# Designing a nanobody against a Butyrivibrio mRNA interferase

The starting design is a 125-residue nanobody that meets its target, an mRNA interferase from Butyrivibrio, with all three CDR loops and part of its framework. All structures and binding outcomes here are computed predictions, not experimental measurements.

Target sequence: MVRRGEIYLADLGAGVGSEQKGERPVIIVQNNKGNKYSPTVSVVPITTKIHKSAGMPTHVLLGKIAGLDMESACMAEQVMTIDKKRLIARIGKLPENVMSRDIAKALNIQLDLKVGKKRNGKD

Starting design: QVQLVESGGGSVQAGGSLRLSCAASGKTDSVALMGWFRQAPGKEREGVAALSIFLGKTYYADSVKGRFTVSLDNAKNTVYLQMNSLKPEDTALYYCAARRSIRKDGLDTSGYDYWGQGTQVTVSA

Numbering is sequential along each chain and follows no antibody scheme. In CDR1, Asp29 makes a backbone hydrogen bond to target Arg24, and Ser30 rests on target Lys21. In CDR2, Phe54 lies against target Arg24 and Pro25, and Leu55 against target Ile91. Framework Asn74 and Asn77 hydrogen-bond to target Thr48 and Lys49, respectively. CDR3 gathers Ser101, Ile102 and Arg103 around target Glu23.

Each trial alters the reference, the best design so far, and is compared with it. A replacement carries forward only where stated.

## Trial 1: p.Phe54Leu

The replacement p.Phe54Leu is predicted to be harmful. Phenylalanine covers target Arg24 and Pro25, but the leucine variant cannot be placed reliably, so the structural cause is uncertain.

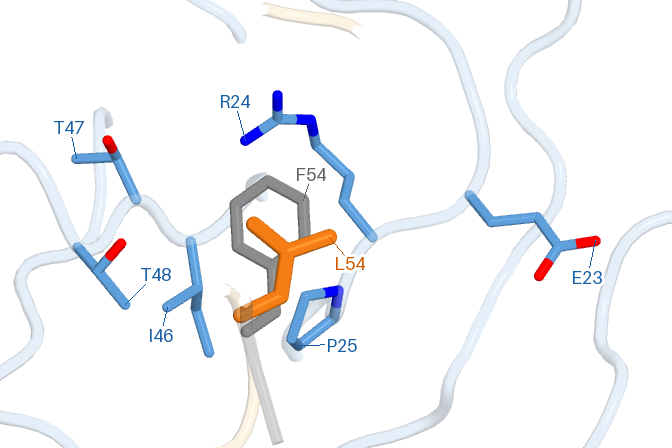
Binder p.Phe54Leu, with the old side chain gray, the new one orange, and target residues including Arg24 and Pro25 blue. In every panel, a dashed line is a polar contact in that particular model; the description keeps to bonds found in a majority of the models.

## Trial 2: p.Ser30Asn

The calculation treats p.Ser30Asn as roughly neutral. Serine rests on target Lys21, while asparagine only grazes target Lys21 and Gly22, suggesting that this small contact contributes little.

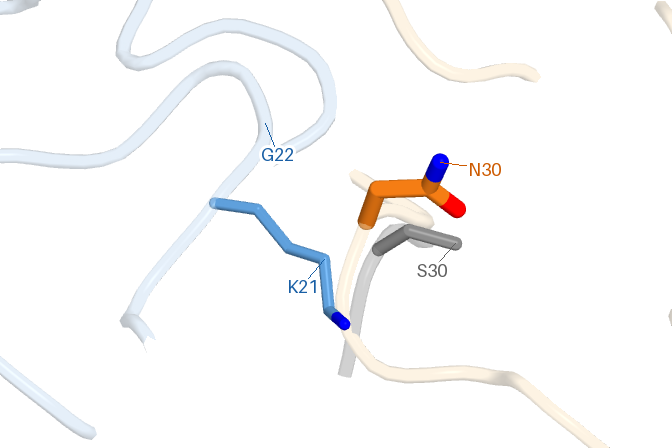
Binder p.Ser30Asn with target Lys21 and Gly22.

## Trial 3: p.Lys27Asp

The charge reversal p.Lys27Asp is a predicted gain and enters the reference. Lysine at this CDR1 position has no stable partner, whereas aspartate forms a salt bridge with target Lys21. Binder Thr28 and Asp29 also engage target Lys49. An acidic loop plausibly suits these positively charged neighbors.

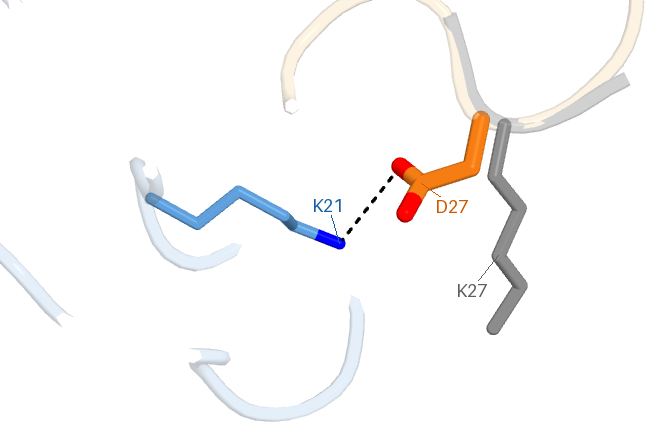
Binder p.Lys27Asp with target Lys21.

## Trial 4: p.Gly56Leu

In CDR2, p.Gly56Leu is disfavored by the calculation. Glycine only skims target Asp69 and Met70, and leucine presses against both. However, binder Asp29 shifts its salt bridge from target Lys49 to Arg24, and binder Asn74 loses its packing against target Thr48. These shifts, or the loss of glycine's flexibility, may outweigh the added contact.

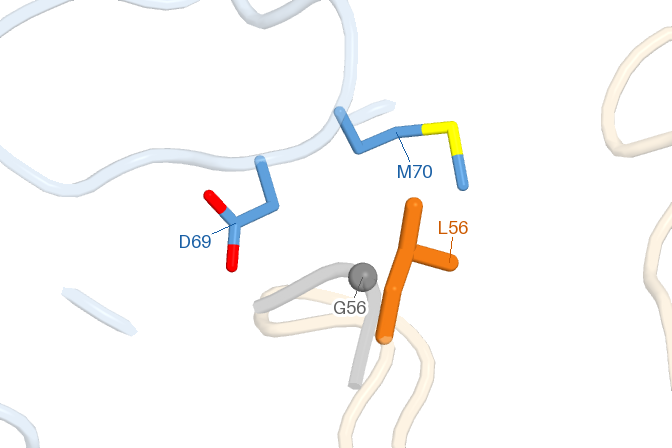
Binder p.Gly56Leu with target Asp69 and Met70.

## Trial 5: p.Ile53Tyr

The p.Ile53Tyr variant is inferior by the score. Isoleucine in CDR2 lightly brushes target Thr48 and Met70, while tyrosine makes a backbone hydrogen bond to Thr48. That contact does not explain the loss, though the ring may be too bulky here.

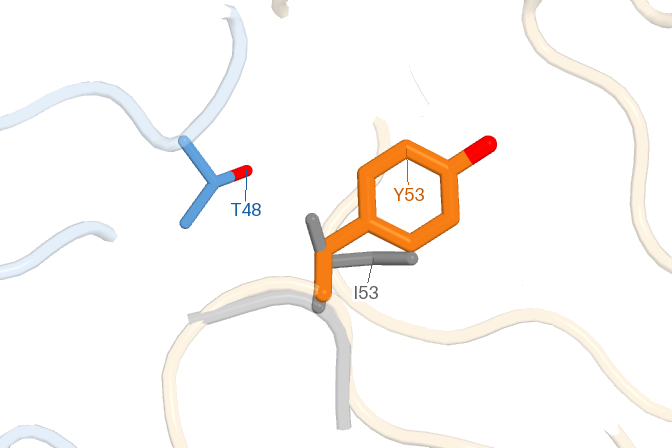
Binder p.Ile53Tyr with target Thr48.

## Trial 6: p.Phe54Ser

A large predicted loss follows p.Phe54Ser. Serine still touches target Pro25 and hydrogen-bonds to the backbone of target Glu23, but gives up the packing against target Arg24. A small polar group apparently cannot stand in for a broad nonpolar surface.

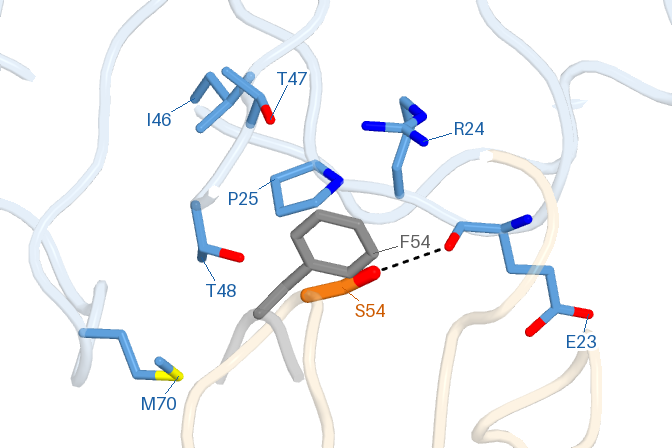
Binder p.Phe54Ser with target residues including Glu23, Arg24 and Pro25.

## Trial 7: p.Asp27Arg

The calculation disfavors p.Asp27Arg. The salt bridge to target Lys21 gives way to two positive charges close together. Binder Asp29 pairs with that lysine instead, and both it and binder Thr28 lose their bonds to target Lys49. Aspartate thus outperforms both lysine and arginine, consistent with a preference for negative charge.

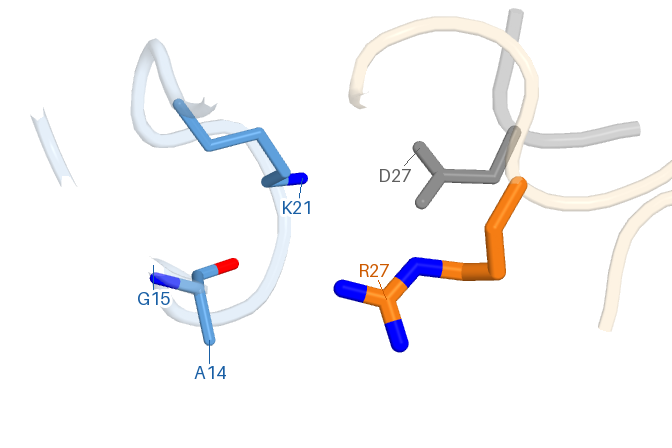
Binder p.Asp27Arg with target Ala14, Gly15 and Lys21.

## Trial 8: p.Arg100Phe

In CDR3, p.Arg100Phe is predicted to be helpful and is carried forward. Arginine hardly reaches target Glu23, whereas phenylalanine forms a backbone-to-backbone hydrogen bond with it, and binder Ser101 packs against it too. The ring may therefore act by positioning the loop.

Elsewhere, binder Asp29 moves its salt bridge from target Lys49 to Lys52, while binder Thr28 and Leu55 lose their respective contacts with target Lys49 and Ile91.

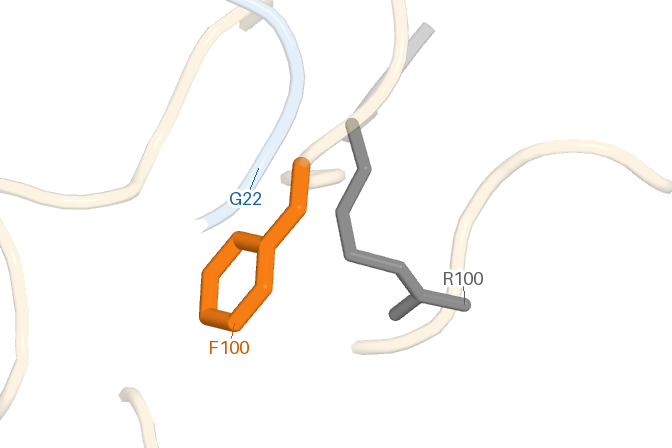
Binder p.Arg100Phe with target Gly22.

## Trial 9: p.Phe100Met

With p.Phe100Met, the design is inferior by the score. The backbone bond to target Glu23 survives, and binder Ser101 adds a hydrogen bond to the same residue. The contacts leave the loss unexplained; flexible methionine may support the loop less well than a rigid ring.

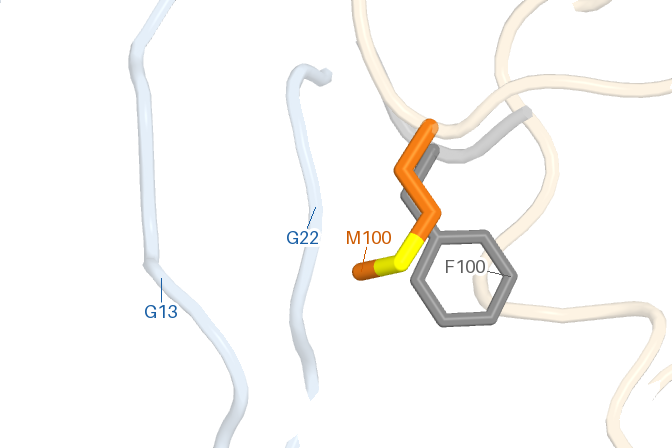
Binder p.Phe100Met with target Gly13 and Gly22.

## Trial 10: p.Ser101Thr

The p.Ser101Thr variant is superior by the score and becomes the reference. Both side chains lie against target Glu23. Binder Arg103 loses its salt bridge with target Asp11 and its packing on Glu23, and binder Asp29 stops packing against target Lys49. These contacts do not account for the gain, but threonine's branched side chain might steady CDR3.

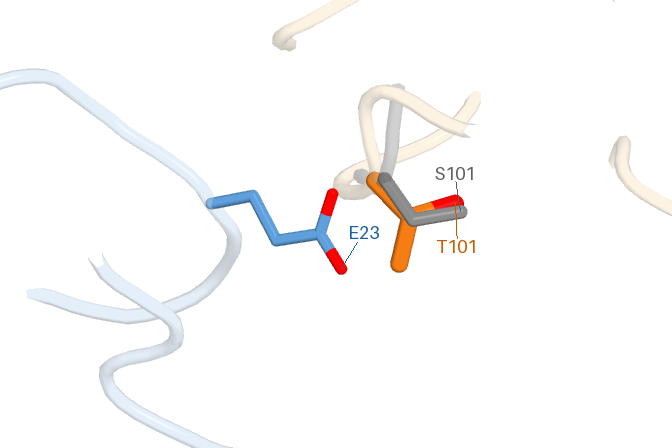
Binder p.Ser101Thr with target Glu23.

## Trial 11: p.Phe54Tyr

Adding a hydroxyl through p.Phe54Tyr is predicted to be harmful. Tyrosine keeps the ring's packing, extends it to target Ile46, Thr47 and Thr48, and hydrogen-bonds to target Arg24 and the backbones of Ile46 and Asp69. Yet binder Ile53 loses the backbone bond it now makes to target Thr48, and binder Asp29 trades target Lys52 for Arg24. Accommodating the hydroxyl may disturb the surrounding fit.

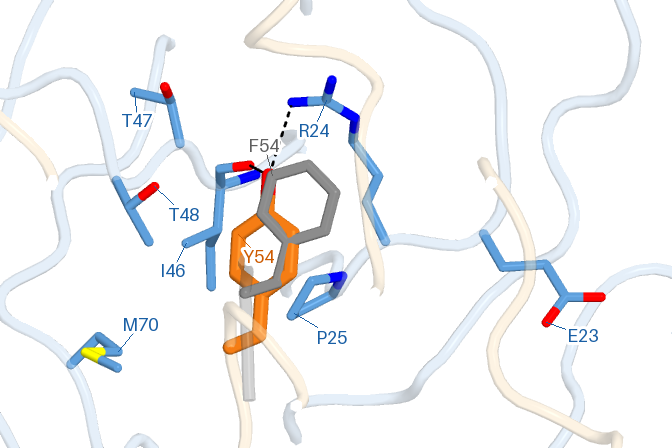
Binder p.Phe54Tyr with target residues including Arg24, Pro25 and Ile46.

## Trial 12: p.Phe54Leu

On the current reference, p.Phe54Leu is predicted to be harmless, though it brings no gain and is not kept. Leucine preserves the packing against target Arg24 and Pro25, binder Leu55 joins it at Pro25, and binder Arg103 regains its salt bridge with target Asp11. The contrast with trial 1 suggests that tolerance for leucine depends on the rest of the interface.

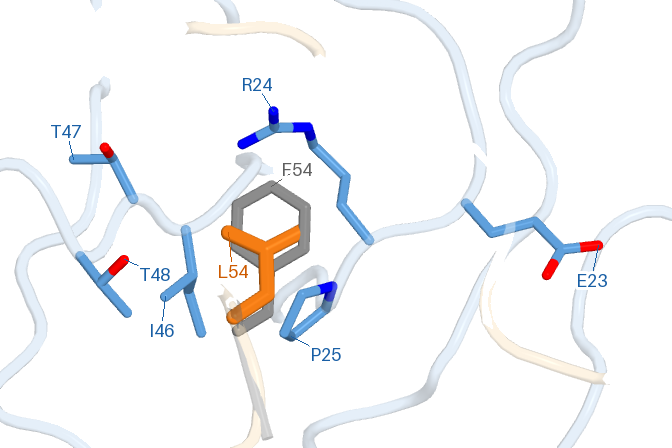
Binder p.Phe54Leu with target residues including Arg24 and Pro25.

## Trial 13: p.Phe100Trp

The calculation strongly disfavors p.Phe100Trp. Tryptophan retains the backbone bond to target Glu23 and adds packing against target Gly13, Ala14 and Gly22. No lost contact explains the result, but the larger ring may crowd the target's backbone at these small residues.

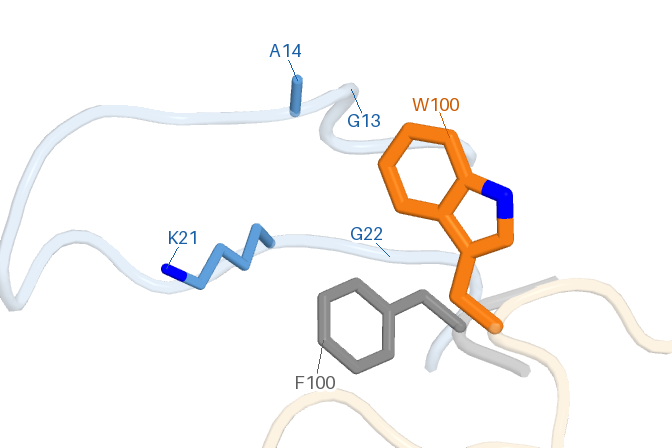
Binder p.Phe100Trp with target Gly13, Ala14, Lys21 and Gly22.

## Trial 14: p.Val31Ile

The score is essentially unchanged by p.Val31Ile. Neither side chain at this CDR1 position holds a lasting contact with the target, which probably explains the tolerance. Binder Arg103 gains contacts with target Asp11 and Glu23 without evident benefit.

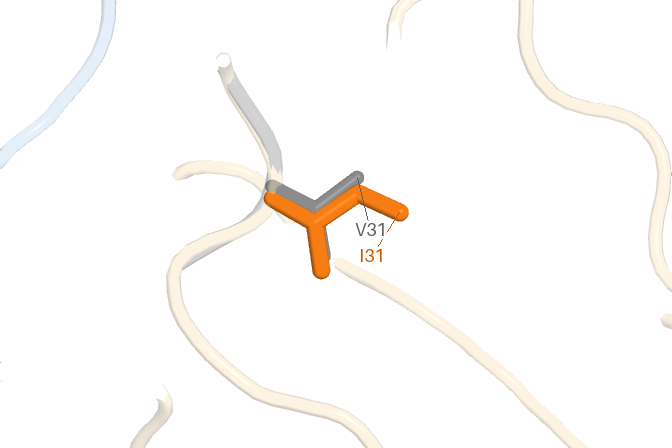
Binder p.Val31Ile, with no target residue near enough to draw.

## Trial 15: p.Ile53Thr

Neither a predicted gain nor a loss comes from p.Ile53Thr. Both residues make the backbone hydrogen bond to target Thr48, although the contacts of binder Asp29 and Asn74 rearrange. Unlike tyrosine, threonine shares isoleucine's compact, branched shape, which may matter more here than polarity.

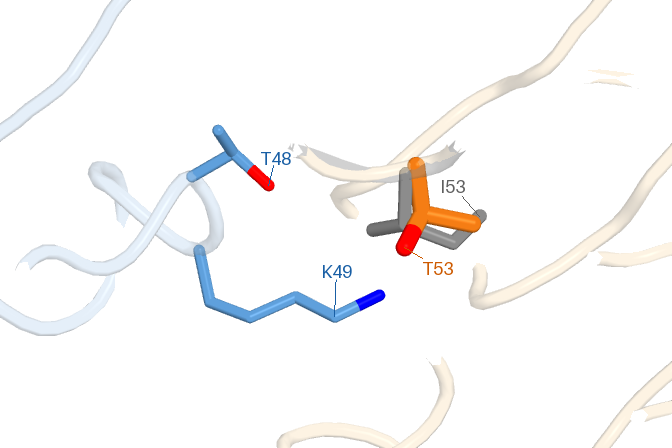
Binder p.Ile53Thr with target Thr48 and Lys49.

## Trial 16: p.Ile102Tyr

The p.Ile102Tyr variant is far inferior by the score. Tyrosine keeps isoleucine's contacts with target Glu23 and also reaches target Leu9. As in trial 11, binder Ile53 loses its bond to target Thr48, and binder Asp29 switches from target Lys52 to Arg24. Extra bulk in CDR3 may shift how the other loops sit.

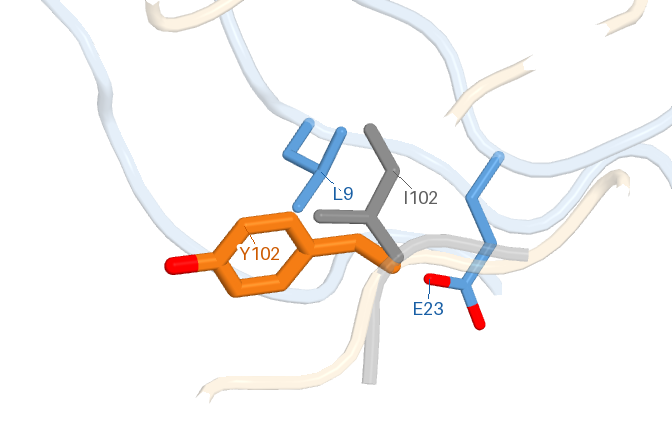
Binder p.Ile102Tyr with target Leu9 and Glu23.

## The final design

The best design carries p.Lys27Asp/p.Arg100Phe/p.Ser101Thr. It is far superior to the start by the score, and its interface is predicted with confidence.

Final sequence: QVQLVESGGGSVQAGGSLRLSCAASGDTDSVALMGWFRQAPGKEREGVAALSIFLGKTYYADSVKGRFTVSLDNAKNTVYLQMNSLKPEDTALYYCAARFTIRKDGLDTSGYDYWGQGTQVTVSA

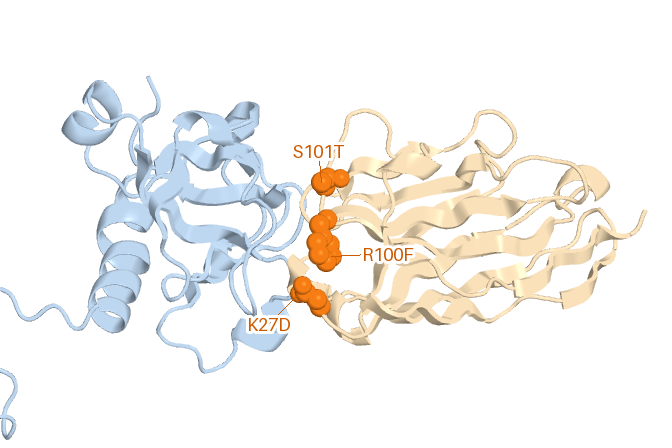
The final complex, with the target pale blue, the binder pale orange and the side chains of p.Lys27Asp/p.Arg100Phe/p.Ser101Thr as orange spheres.

## What this target wants from a binder

The predictions favor a binder that grips the target from Lys21 to Pro25. In CDR1, they favor negative charge at position 27, opposite target Lys21, while binder Asp29 pairs with target Lys52. In CDR3, they favor Phe100, Thr101 and Ile102 along target Glu23, held largely through backbone hydrogen bonds.

In CDR2, position 54 suits a sizeable nonpolar side chain against target Arg24 and Pro25: phenylalanine, or leucine in the improved design. Position 53 accepts compact isoleucine or threonine. Framework Asn74, Ala75 and Asn77 meet target Thr48, Lys49 and His51, though no trial tests them.

The calculation disfavors positive charge at binder position 27, serine or tyrosine at 54, leucine at 56, tyrosine at 53 or 102, and arginine, methionine or tryptophan at 100. Larger side chains often add contacts here and still give a predicted loss, so fit appears to matter more than the number of contacts.